# Reading a nanobody interface, edit by edit

The binder covers a surface of loops and helices where exposed hydrophobic side chains lie among acidic ones. It belongs to a winged-helix-family two-component transcriptional regulator from Candidatus Woesebacteria, and the sequence may represent just one domain.

Target: MKKVLVVDDDPDLQKIYSEKLTASGYETLLAPDATQALYLAKNNKPDLILLDIMLPPGANGFDVYEELQKDDDLKNIPVIVFTNLDTEKDMAEQMGIKDYIIKAELTPAQIVERVKEKIGS

Starting nanobody: DVQLQASGGGSVQAGGSLRLSCVASQNLSYFYIMGWYRQVPGSQRERVALIAASVGKYAGSVEGRFTISRDNAKNSIYLQMNNLKPEDSAVYYCRADGRTEYWGQGTQVTVSS

Binding verdicts here come from scoring predicted structures, so neither structures nor outcomes are measured. Numbering runs sequentially along each chain, without an antibody scheme. Edits are always in the binder, and each design is compared with the incumbent, the best so far.

## Design 1

Which way does Y30E+G56R shift affinity for the target?

Downward; predicted affinity drops. In the incumbent, Y30 of CDR1 rests on target P57, and the backbone of G56 in CDR2 hydrogen-bonds to target Q94. The variant cannot be placed reliably. Losing a ring against proline or crowding the glycine site could each be responsible.

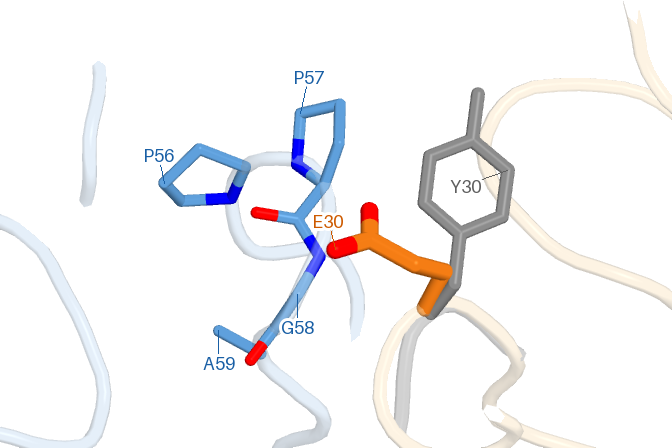
Y30E overlaid on the earlier pose near target P57 and G58, with the old side chain gray, the new one orange and target residues blue. Throughout, dashed lines are the polar contacts of just the one model drawn; the discussion ignores those that don't recur across predictions.

## Design 2

Would S29Q+G98K outcompete the incumbent?

No, it would plausibly lose. S29 in CDR1 hydrogen-bonds to the backbone of target G58, while G98 in CDR3 only grazes target M54. Both replacements are longer and may be hard to accommodate, but no dependable pose shows which matters.

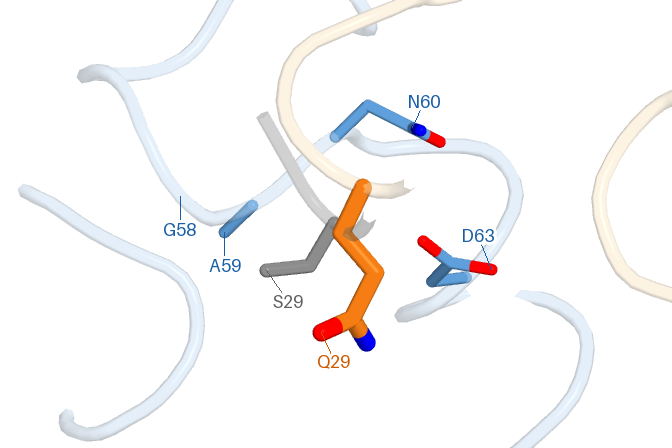
S29Q beside target G58, A59, N60 and D63.

## Design 3

Does S54R+K57V outperform the incumbent at binding?

No, it is predicted to underperform. In CDR2, S54 hydrogen-bonds to target E66 through backbone and side chain, and K57 pairs with target D90 while lying against M91. The edits remove the hydroxyl and the lysine's charge together, and the variant's placement is uncertain.

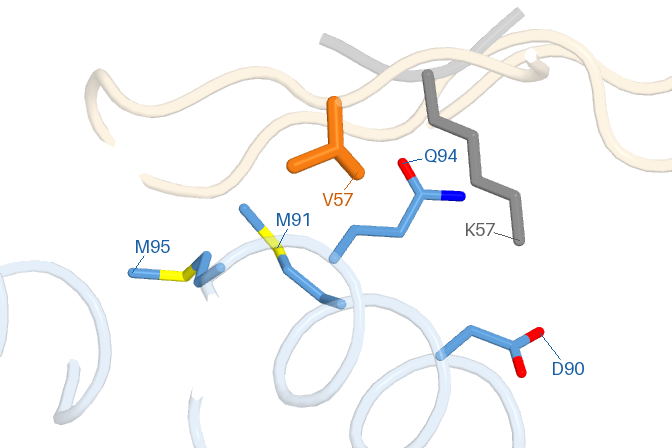
K57V beside target D90, M91, Q94 and M95.

## Design 4

Does Y30H weaken or strengthen the association?

Neither, by prediction. Histidine leans on target P57 just as tyrosine does, suggesting that either flat ring can cover the proline. The starting design remains the incumbent.

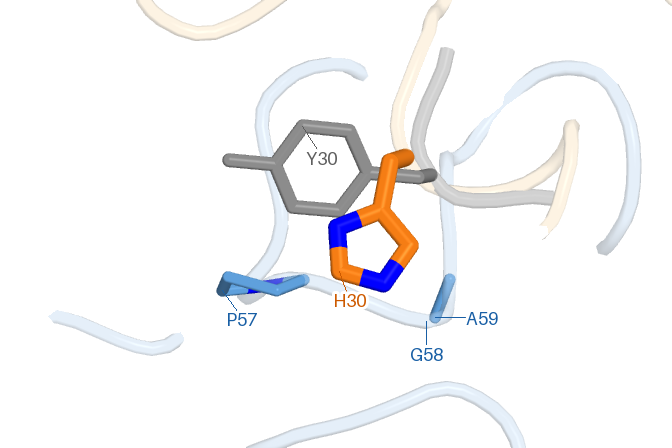
Y30H beside target P57, G58 and A59.

## Design 5

In which direction does K57L+D97V move affinity?

Upward; affinity likely rises, and this becomes the incumbent. Leucine gives up the salt bridge to target D90 and nestles against D90, M91 and Q94. In CDR3, D97 has no steady contact, whereas valine brushes target L85 and T87.

Elsewhere, binder R47 takes over the pairing with D90, and binder Y37 and L50 reach target E88, by hydrogen bonding and packing respectively. Better nonpolar coverage and one less acid facing an acidic surface may both help; neither edit is tested alone.

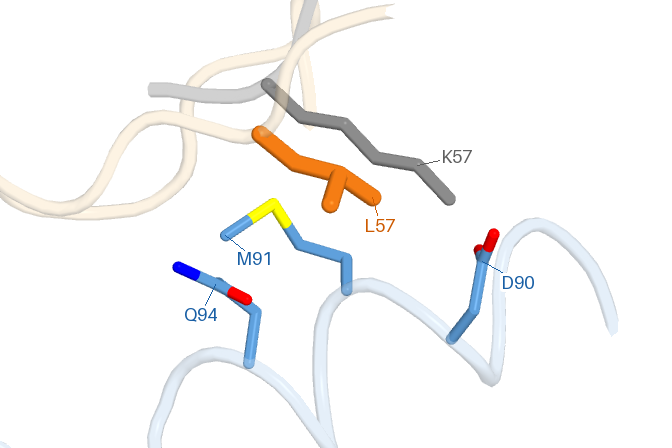
K57L beside target D90, M91 and Q94.

## Design 6

Would Y32K+I51F beat the incumbent for the target?

No, it would plausibly lose by a wide margin, and it has no trustworthy pose. Y32 in CDR1 sits among target I53, M54, N60, F62 and L85, while I51 in CDR2 only skims target M91. Lysine seems ill suited to that largely hydrophobic pocket, though the bulkier F51 may also contribute.

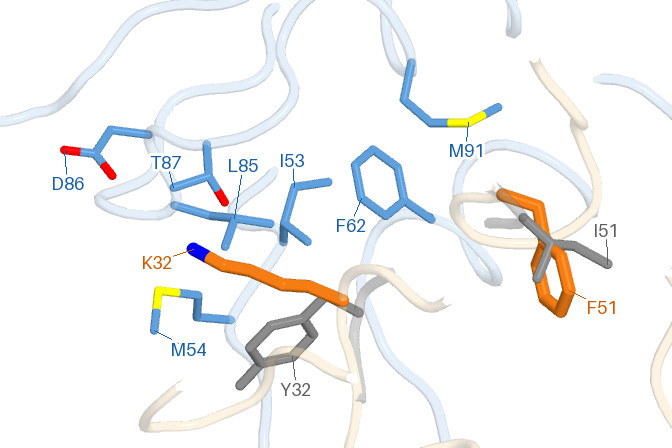
Y32K+I51F overlaid on the earlier pose near target I53, M54, F62, L85 and M91.

## Design 7

Does I33V bind better than the incumbent?

No, they are predicted to perform alike. The shorter CDR1 side chain keeps target F62 and E88 but loses M91. Binder R99 gains a salt bridge to target D9, while binder Y32 loses F62 and binder Y37 and R47 lose their polar links to E88. The changes may offset one another, and I33 stays.

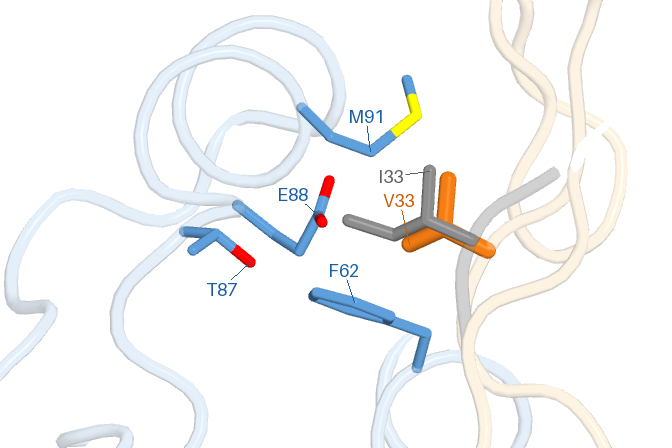
I33V beside target F62, T87, E88 and M91.

## Design 8

Does L50D loosen or tighten the association?

Neither, in the prediction. L50 in CDR2 lies against target E88 and M91; aspartate instead brings a like charge close to E88, which also loses its links to binder Y37 and R47. The contacts do not explain why this costs so little. The incumbent keeps L50.

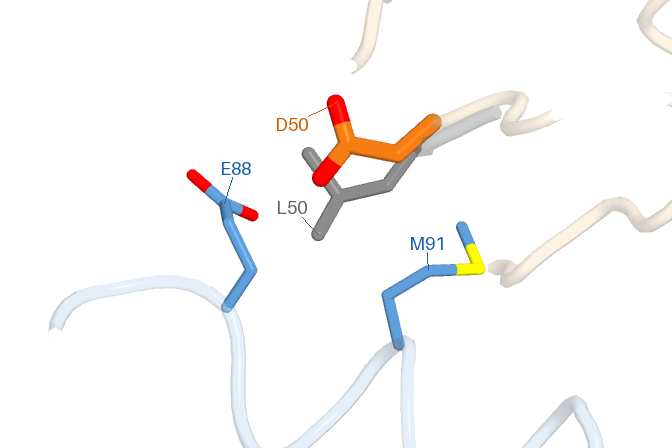
L50D beside target E88 and M91.

## Design 9

Which way does F31N+R99K shift affinity?

Sharply downward; affinity likely falls a long way. F31 in CDR1 hydrogen-bonds to target N60 through its backbone, and R99 in CDR3 lightly touches target D9, M54 and L55. The variant's position is unresolved. Asparagine could make the same backbone bond, so perhaps the ring supports the loop's shape, but R99K may share the blame.

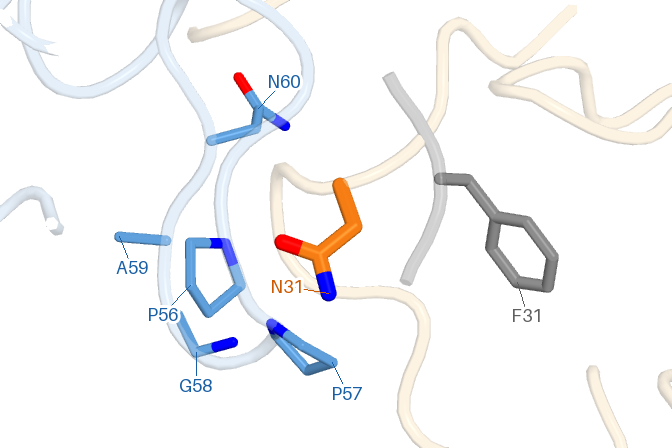
F31N overlaid on the earlier pose near target P57, G58 and N60.

## Design 10

Would L57R outcompete the incumbent?

No, it would plausibly lose badly. Leucine's fit against target D90, M91 and Q94 gives way to no credible pose. Arginine might seem a natural partner for D90, but binder R47 already fills that role. Since lysine does dock here in the starting design, arginine's bulkier tip may matter more than charge alone.

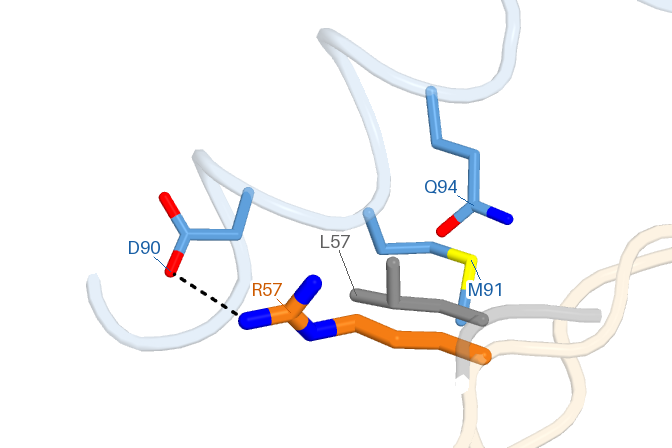
L57R beside target D90, M91 and Q94.

## Design 11

Does S29H+F31T outperform the incumbent?

No, it is predicted to underperform severely, with no settled placement. In the incumbent, S29 touches and hydrogen-bonds to target G58, and F31's backbone binds target N60. As in design 9, a large loss accompanies removal of the F31 ring, but again a second edit clouds the cause.

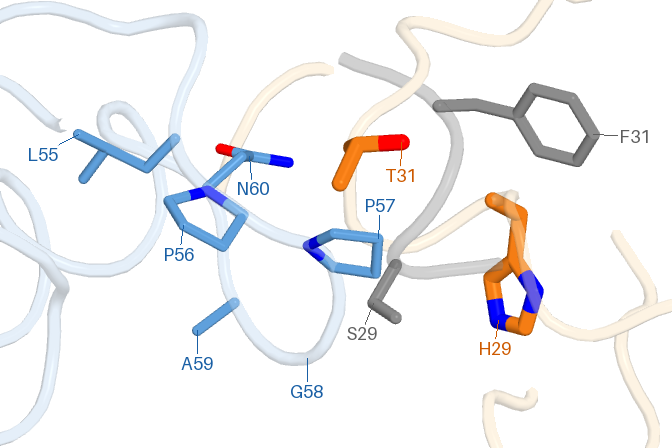
S29H+F31T overlaid on the earlier pose near target P57, G58 and N60.

## Design 12

Does Y32D+G56Y weaken or strengthen the association?

It weakens it greatly in the model, leaving the pose in doubt. Aspartate replaces the ring seated among target I53, M54, N60, F62 and L85, and tyrosine adds bulk where G56 just meets target M91 and Q94. Burying a charge and overfilling a tight spot are both plausible causes.

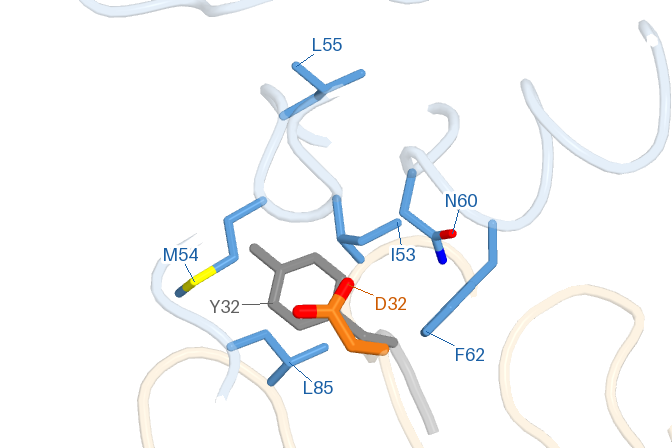
Y32D overlaid on the earlier pose near target I53, M54, N60, F62 and L85.

## Design 13

Where does I33V+L50D take affinity?

Upward; affinity likely rises, and both edits enter the incumbent. V33 retains target F62 and E88, and D50 sits near E88's like charge. Both positions let go of target M91, as does binder V55, and binder Y37 and R47 lose their links to E88. These losses do not explain the gain. Each edit is neutral alone, so the benefit appears to need the pair.

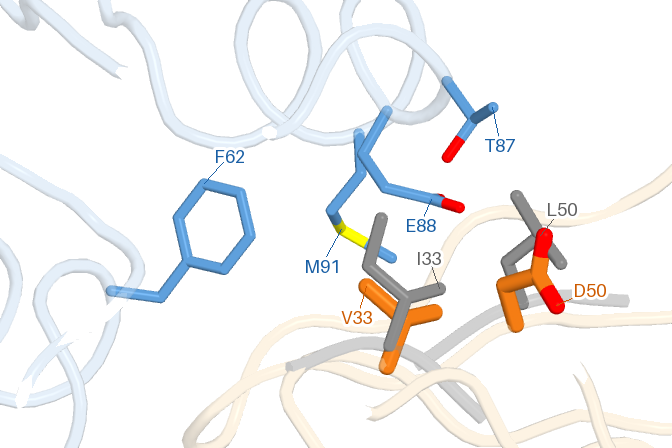
I33V+L50D beside target F62, T87, E88 and M91.

## Design 14

Would A53I win the target from the incumbent?

No, it would plausibly lose. Alanine in CDR2 touches target E66, and isoleucine extends to F62 and D63 too. Binder Y30 gains target G58 and V33 regains M91, but S29 no longer presses against G58, and framework R70 loses its salt bridge to D63. A larger nonpolar group beside acidic residues may cost more than its extra contact earns.

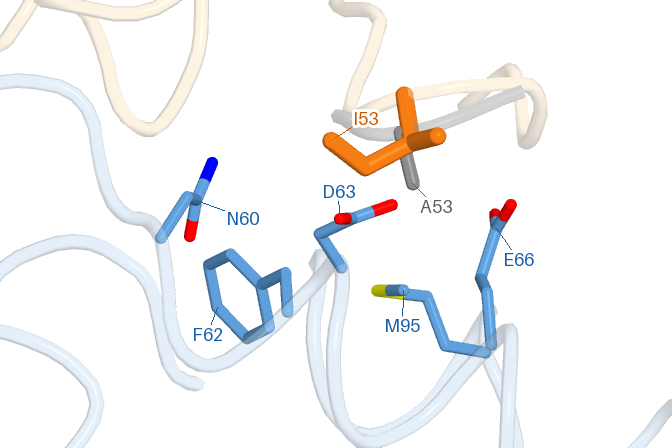
A53I beside target F62, D63 and E66.

## Design 15

Does V55P outdo the incumbent at binding?

No, it is predicted to fall far short. V55 in CDR2 lies against target Q94 and M95, whereas the proline variant has no reliable placement. Proline removes a backbone NH and restricts the chain, which may distort the loop that presents S54 to target E66.

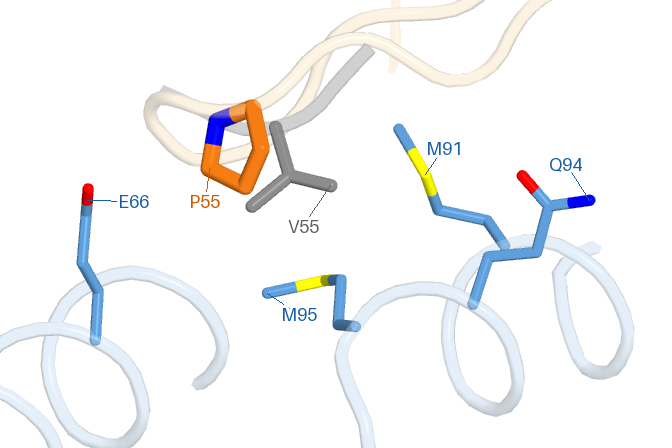
V55P beside target E66, M91, Q94 and M95.

## Design 16

Does S29L+V33L loosen or tighten the association?

It loosens it, by prediction. L29 stays against target G58 without serine's hydrogen bond. L33 keeps target E88 but loses F62, which both valine and isoleucine reach, suggesting that branching near the backbone suits this site.

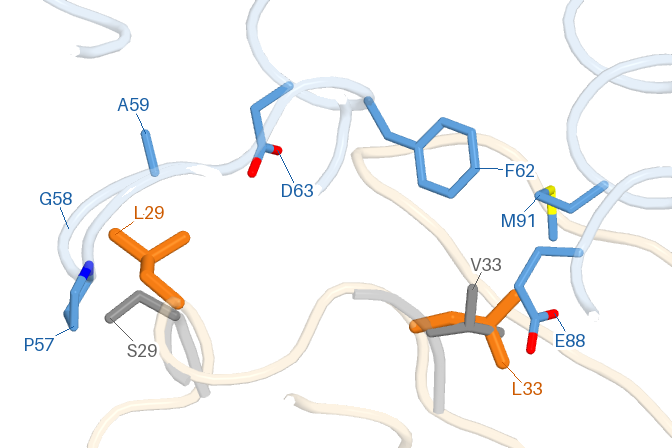
S29L+V33L beside target G58, F62 and E88.

## Design 17

Which way does S29L alone shift affinity?

Upward; affinity likely rises, making this the incumbent. Leucine covers target G58, perhaps well enough to repay both serine's lost hydrogen bond and the loss of binder R70's salt bridge to target D63. This result points to V33L as the harmful edit in design 16.

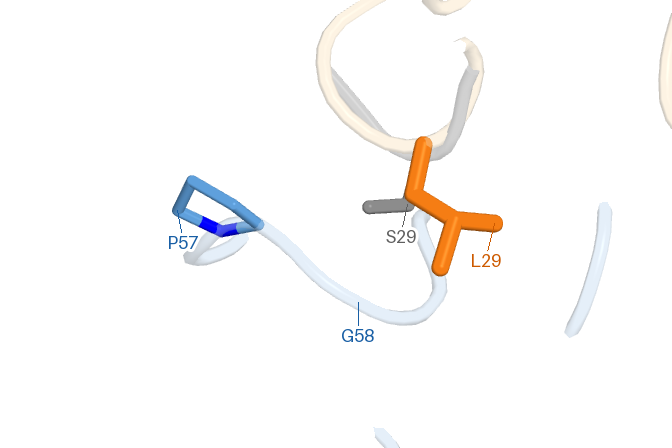
S29L beside target P57 and G58.

## Design 18

Would A52G+A53I outcompete the incumbent?

No, it would plausibly lose heavily, and its pose is uncertain. In CDR2, A52 tucks against target F62 and M91, and A53 against D63 and E66. A53I is already unfavorable in design 14; removing the neighboring methyl may compound that by leaving a gap and a more flexible loop.

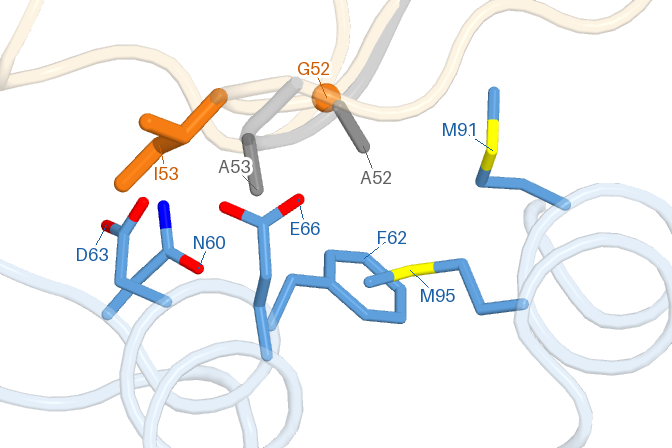
A52G+A53I overlaid on the earlier pose near target F62, D63, E66 and M91.

## The best design and what the target wants

Design 17 is the best overall, carrying S29L+I33V+L50D+K57L+D97V. It is predicted to bind far better than the start, with a confidently modelled interface.

Final nanobody: DVQLQASGGGSVQAGGSLRLSCVASQNLLYFYVMGWYRQVPGSQRERVADIAASVGLYAGSVEGRFTISRDNAKNSIYLQMNNLKPEDSAVYYCRAVGRTEYWGQGTQVTVSS

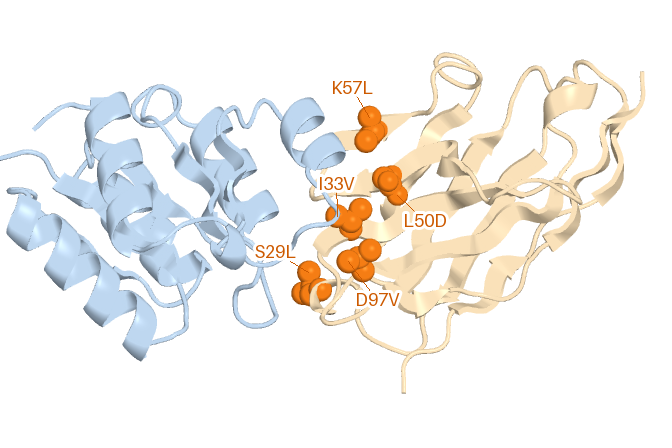
The final complex, with the target pale blue, the binder pale orange and side chains that differ from the start as orange spheres.

In CDR1, the predictions favor leucine at 29 over target G58, tyrosine or histidine at 30 against target P57, and a beta-branched residue at 33 beside target F62. They also favor keeping F31, whose backbone binds target N60, and Y32, which sits among target I53, M54 and L85, although both are changed only in paired edits.

In CDR2, they favor small residues at 52 and 53, serine at 54 for target E66, valine at 55 against target M95, and glycine at 56 beside target Q94. Leucine at 57 against target M91 helps in company with V97, as D50 does with V33. Binder R47 and R95 supply the salt bridges to target D90 and E88, respectively.

The clearest edits to avoid are L57R, V55P, A53I and V33L. Charge at 32 and bulk at 56 also look unfavorable, on less direct evidence. Overall, the predictions reward close-fitting nonpolar side chains, and an extra contact or a seemingly complementary charge does not guarantee a gain.